# Nanobody design against a polymerase beta nucleotidyltransferase domain

The target is a polymerase beta nucleotidyltransferase domain-containing protein from Bacillota.

Target sequence: MNFGLKDEDLDELNNLFGRYPEVEKVIIFGSRAMGNYKKGSDVDLAITGKEVTQETINQINYWLNEESSMPYFFDVIQYEQISNESLKQHIEENGYSLPLY

Starting nanobody, numbered sequentially along the chain: QVQLVESGGGSVQAGGSLRLSCAASGNTSSIKTLGWFRQAPGKEREGVAALLIRRGTTYYADSVKGRFTVSLDNAKNTVYLQMNSLKPEDTALYYCAAALFSLSFAWSEDPFYDYWGQGTQVTVSA

Predicted complex (target, then binder):
Amino acid sequence: MNFGLKDEDLDELNNLFGRYPEVEKVIIFGSRAMGNYKKGSDVDLAITGKEVTQETINQINYWLNEESSMPYFFDVIQYEQISNESLKQHIEENGYSLPLY
Amino acid sequence: QVQLVESGGGSVQAGGSLRLSCAASGNTSSIKTLGWFRQAPGKEREGVAALLIRRGTTYYADSVKGRFTVSLDNAKNTVYLQMNSLKPEDTALYYCAAALFSLSFAWSEDPFYDYWGQGTQVTVSA
Repeated sequence: MNFGLKDEDLDELNNLFGRYPEVEKVIIFGSRAMGNYKKGSDVDLAITGKEVTQETINQINYWLNEESSMPYFFDVIQYEQISNESLKQHIEENGYSLPLY
Repeated sequence: QVQLVESGGGSVQAGGSLRLSCAASGNTSSIKTLGWFRQAPGKEREGVAALLIRRGTTYYADSVKGRFTVSLDNAKNTVYLQMNSLKPEDTALYYCAAALFSLSFAWSEDPFYDYWGQGTQVTVSA
């Protein structure tokens, strides 16, 4: 399952997250994980890790949206900071963990 | 905390227009999605329109596409719903809602919204 992404896109994501040792898991969720995405749908990612900070999230959002050549819009959130129970449940039930190195 | 106050409801004849407003106050910088919902008597509440603040992306229920427009005035922290070509089936209590997360995948689902207004009545007569 590639979530509407190319193999080289998934490799690029893996390489980026490998630069952040505080990141323990990256979970794709939302329409791309459910398989009902549209052309132009955001790539929704939830990041886990005990050492992940808001700066970690800000840097990753910046790299993915401002520096990457990938033609997608990314929305990266910190899983541990989610207060909405329905969003947590959606991620737990429908999310897919991306392989990290 | 966020407070939402709707206004602009009223009675109008079919074919008419109304503009709803929703003023947000409190910690408005935390809001990522603003939505409009409606509930007709005896029916479940349904999503009508939503706006993702960061990118300005909008969503509409099929029943209102082409007739309703959602927009945001950041300077006033106010979201609007312009409702044109109104039909009797648009009669409902209209709610403004706000979410702390971008809800592209779930823009029409009430449980994903964190804050709700009290509602403003729209009545469309034949």

All structures and outcomes here are computed, with each change judged from a predicted interface rather than measured.

## R55F

Problem: In the binder's CDR2, R55 forms a salt bridge with target D42 and rests against F73. Can phenylalanine replace it?

Solution: The result is a predicted loss, so R55 stays. F55 still touches F73, but the salt bridge is gone, which probably explains the drop.

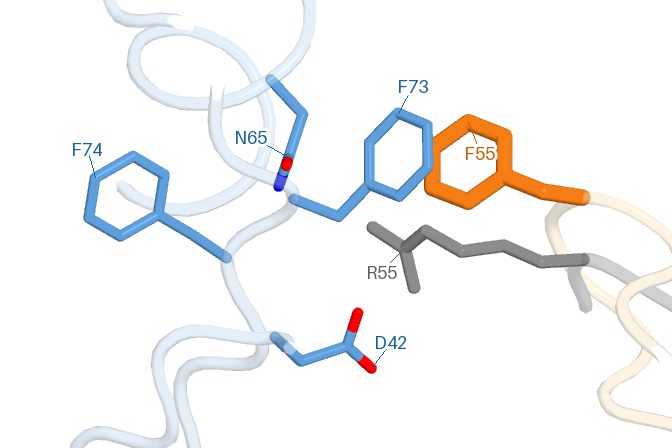
R55F near target D42, N65, F73 and F74, with the old side chain gray, the new one orange and target residues blue. Throughout, dashed lines are the polar contacts of just the one model drawn; the text goes by what most predictions agree on, which may be fewer bonds.

## S102N

Problem: Binder S102, in CDR3, only grazes target D75. What does asparagine do here?

Solution: It brings a predicted gain, and this variant becomes the working design. N102 lies against D75 and hydrogen-bonds to it, apparently helped by its longer reach.

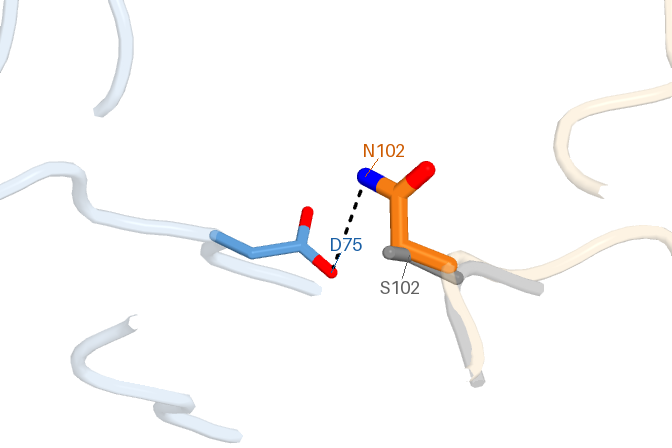
S102N beside target D75.

## F112N

Problem: Binder F112, in CDR3, sits against target S86, L87 and H90, while its backbone hydrogen-bonds to N84. Will asparagine serve?

Solution: A large predicted loss keeps F112 in place. The variant cannot be positioned confidently, suggesting that the ring's fit against this helix matters.

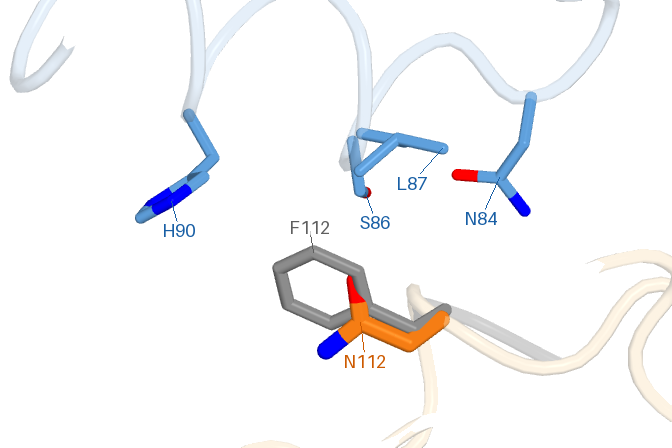
F112N laid onto the earlier design's pose, near target N84, S86, L87 and H90.

## D114T

Problem: Binder D114, also in CDR3, hydrogen-bonds to target N84. How does threonine compare?

Solution: This is a predicted loss, and D114 remains. T114 only brushes N84, so the missing hydrogen bond is the likely cost.

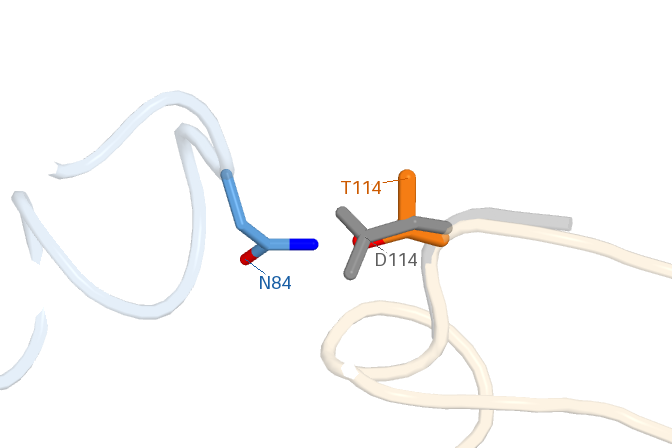
D114T beside target N84.

## F105V and D114S

Problem: Binder F105, in CDR3, nestles against target F29, G30, S31, M34, L87 and H90, and D114 bonds to N84. What follows when they become valine and serine?

Solution: The pair gives a large predicted loss and is dropped. No reliable binding arrangement emerges. Valine may leave the patch underfilled, but neither change can be blamed alone.

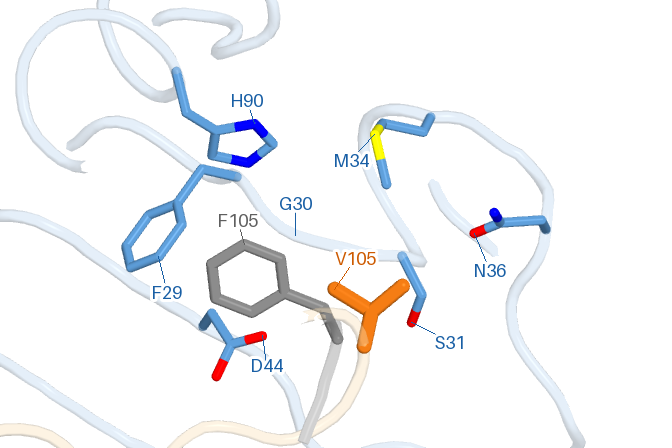
F105V near target F29, G30, S31, M34, N36, D44 and H90.

## S104L

Problem: Binder S104, in CDR3, makes faint contact with target D42 and D44. What about leucine?

Solution: The predicted loss is large, so serine stays. L104 presses against target S41 and D42, probably placing a greasy group where the acids prefer water or polar partners.

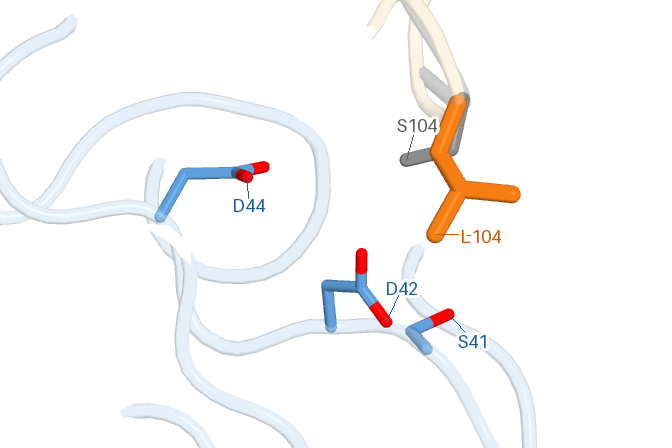
S104L near target S41, D42 and D44.

## N102K

Problem: Binder N102 touches and hydrogen-bonds to target D75. How does positively charged lysine fare?

Solution: It suffers a large predicted loss, and N102 is retained. K102 lies against D42 and D75 and forms salt bridges with D42, D44 and D75. These attractive-looking contacts do not explain the result, though burying charges can be costly.

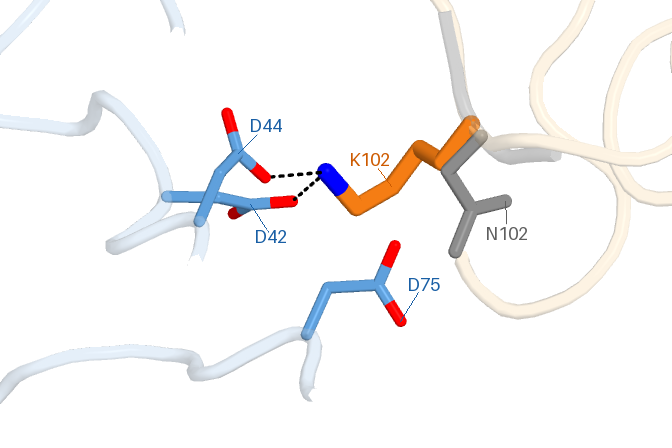
N102K among target D42, D44 and D75.

## D114I

Problem: What happens if binder D114, the hydrogen-bond partner of target N84, becomes isoleucine?

Solution: A large predicted loss follows, leaving the working design unchanged. I114 makes no lasting target contact. Binder S104 gains a hydrogen bond to D42, but F105 loses M34 and F112 loses its backbone bond to N84. Aspartate may therefore help position the wider loop.

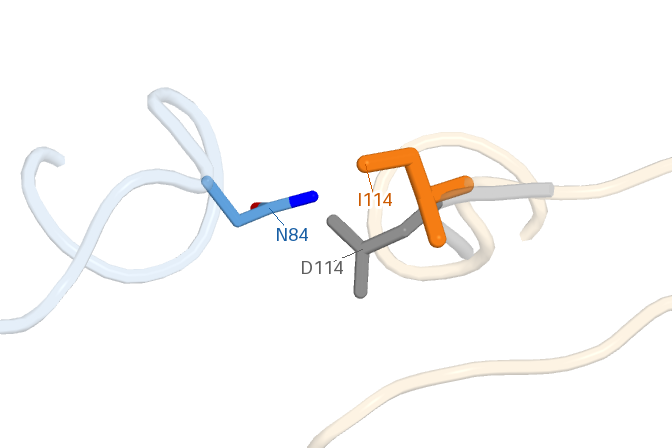
D114I beside target N84.

## R55H and S104D

Problem: Binder R55 pairs with target D42 and touches F73, while S104 skims D42 and D44. How do histidine and aspartate do in their places?

Solution: Together they produce a predicted loss, and neither is kept. H55 retains F73 and hydrogen-bonds to D42, while D104 puts negative charge near D44. Elsewhere, binder K32 gains a salt bridge with D75, R54 meets F73, and N102 no longer packs against D75. Repulsion and the loss of arginine's salt bridge could each contribute.

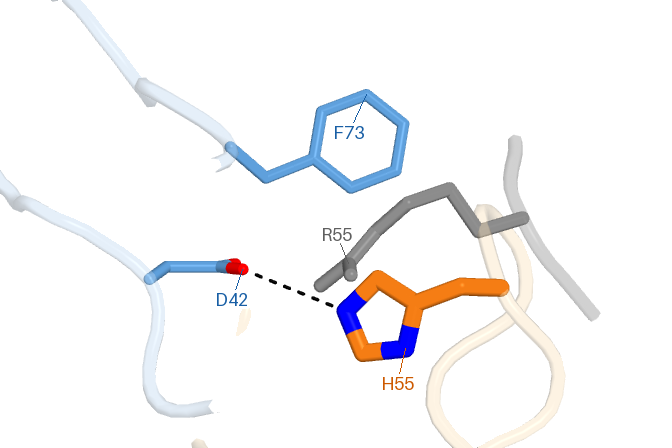
R55H near target D42 and F73.

## F105N

Problem: Binder F105 covers target F29, G30, S31, M34, L87 and H90. Is asparagine a suitable substitute?

Solution: With a large predicted loss, the change is discarded. The binder's placement becomes uncertain, plausibly because a small amide cannot cover this partly hydrophobic patch.

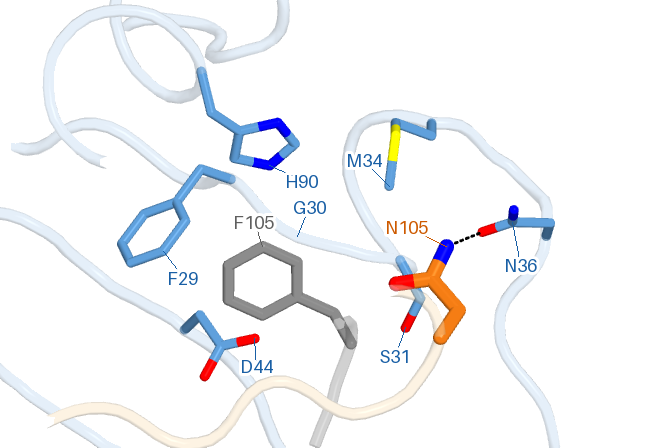
F105N near target F29, G30, S31, M34, N36, D44 and H90.

## R55N and D114P

Problem: Binder R55 engages target D42 and F73, and D114 engages N84. What do asparagine and proline do there?

Solution: They cause a large predicted loss and are set aside. Neither holds a stable target contact. Binder R54 takes over the D42 salt bridge and F73 contact, but F101 loses I82, N102 stops packing against D75, and F112 loses its backbone bond to N84. The interface seems broadly disturbed, with each change's share unknown.

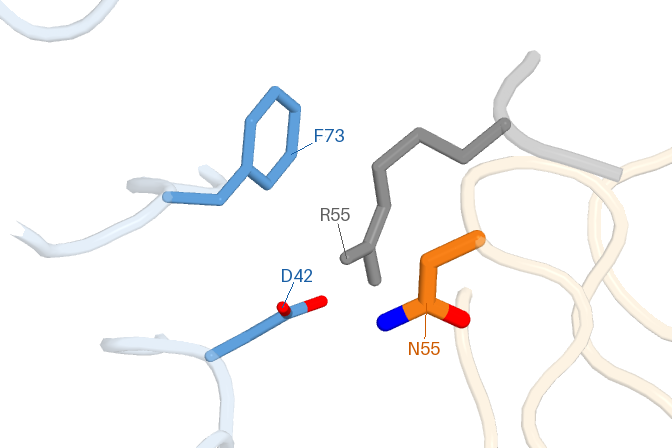
R55N near target D42 and F73.

## F101L

Problem: Binder F101, in CDR3, leans on target I77, I82 and L87. Can leucine do the same job?

Solution: The outcome is a large predicted loss, so F101 stays. L101 keeps I77 and L87 and trades I82 for F29. Hydrophobic character alone appears insufficient.

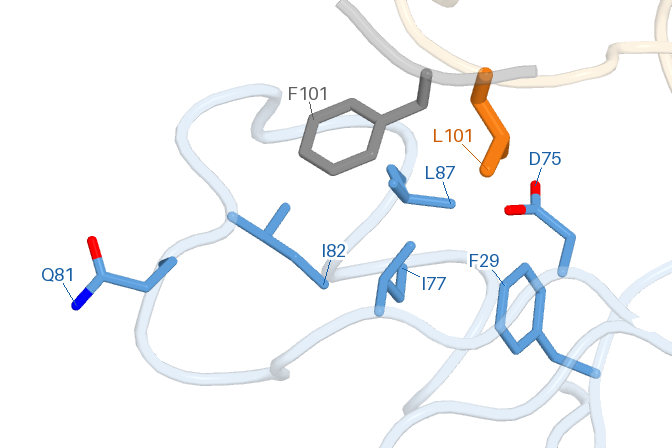
F101L near target F29, D75, I77, Q81, I82 and L87.

## F101M

Problem: How does flexible methionine fare in place of binder F101, against target I77, I82 and L87?

Solution: It gives a predicted loss and is not adopted. M101 touches I77 and L87 but misses I82, although that alone may not account for the drop.

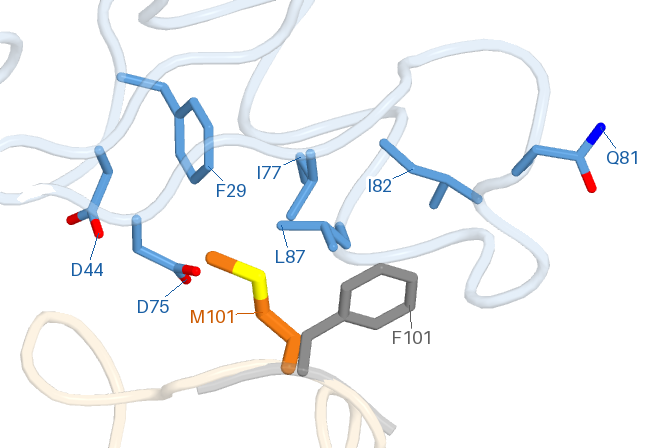
F101M near target F29, D44, D75, I77, Q81, I82 and L87.

## F101Y

Problem: Tyrosine adds a hydroxyl to the ring of binder F101, which contacts target I77, I82 and L87. What is the effect?

Solution: A predicted gain makes this variant the working design. Y101 keeps those contacts, adds N84, and hydrogen-bonds to the backbone and side chain of S83. The hydroxyl plausibly suits this polar edge of the site.

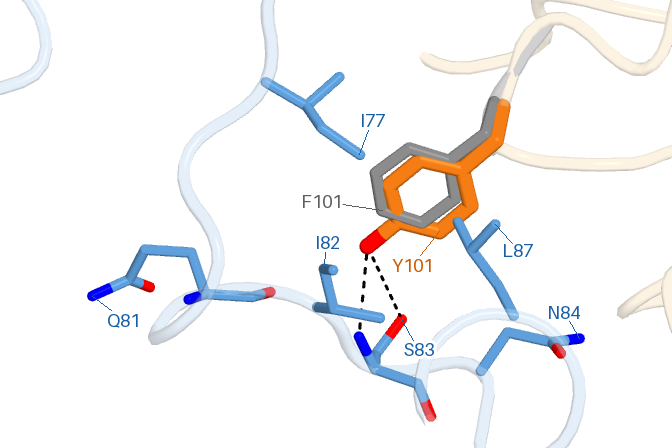
F101Y near target I77, Q81, I82, S83, N84 and L87.

## Y101N

Problem: Binder Y101 touches target I77, I82, N84 and L87 and bonds to S83. What if it becomes asparagine?

Solution: The prediction is essentially unchanged, and Y101 stays. N101 touches only L87, so the contacts do not explain why it holds up. A ring appears not to be essential here.

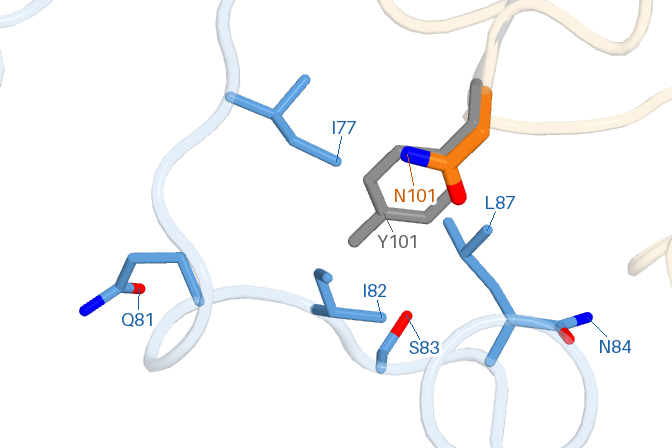
Y101N near target I77, Q81, I82, S83, N84 and L87.

## R54P and S104N

Problem: Binder R54, in CDR2, lightly touches target N65 and F74, as S104 does D42 and D44. How do proline and asparagine fare in their places?

Solution: The pair earns a predicted gain, and both enter the working design. P54 has no persistent target contact, while N104 rests on D42 and hydrogen-bonds to D44. A neutral amide may suit these acids, and proline may stiffen CDR2, but their contributions cannot be separated.

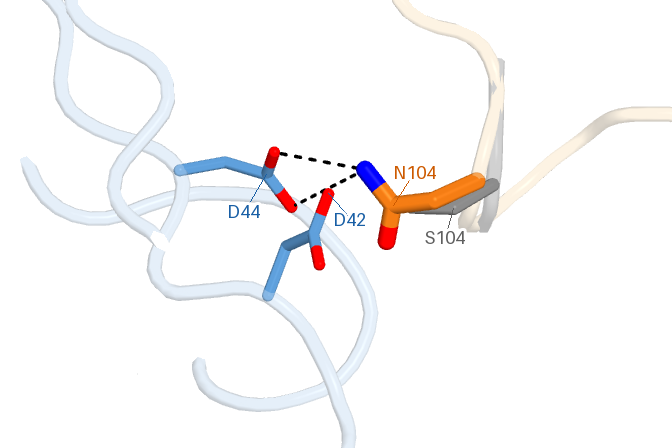
S104N near target D42 and D44.

## F105W

Problem: Binder F105 lies against target F29, G30, S31, M34, L87 and H90. What does the larger tryptophan do?

Solution: There is no clear predicted gain or loss, so F105 remains. W105 touches the same residues, suggesting that either aromatic side chain covers the patch.

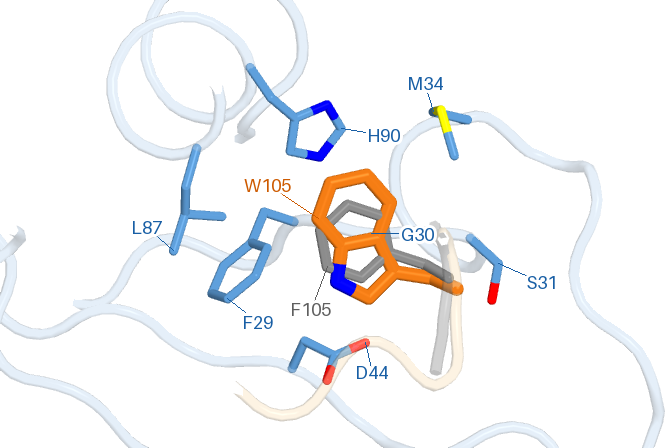
F105W near target F29, G30, S31, M34, D44, L87 and H90.

## The final design

The best design carries R54P, F101Y, S102N and S104N, giving a large predicted gain over the start and a confidently modelled interface. In it, binder N102 still touches target D75 but hydrogen-bonds to D42.

Final sequence: QVQLVESGGGSVQAGGSLRLSCAASGNTSSIKTLGWFRQAPGKEREGVAALLIPRGTTYYADSVKGRFTVSLDNAKNTVYLQMNSLKPEDTALYYCAAALYNLNFAWSEDPFYDYWGQGTQVTVSA

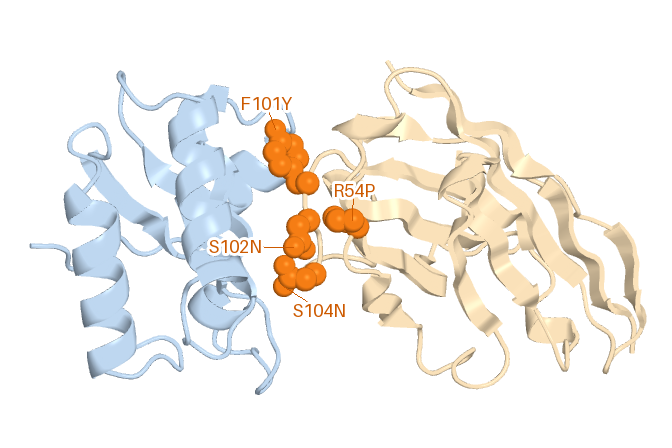
The final complex, with the target pale blue, the binder pale orange and side chains that differ from the start as orange spheres.

## What this target wants

The predictions favor aromatic side chains at binder positions 105 and 112: phenylalanine or tryptophan at 105, between target F29, M34, L87 and H90, and phenylalanine at 112, against S86, L87 and H90. Asparagine at either brings a large predicted loss. At 101, tyrosine is favored and asparagine does about as well, while leucine and methionine fare poorly.

Around target D42, D44 and D75, the predictions favor asparagine at 102 and, with less certainty, at 104, where it arrives together with P54. They argue against lysine at 102, leucine at 104 and possibly aspartate at 104.

They also favor keeping binder R55 for target D42 and F73, and D114 for N84, a residue also held by the backbones of binder P111 and F112. Every variant that replaces R55 or D114 shows a predicted loss.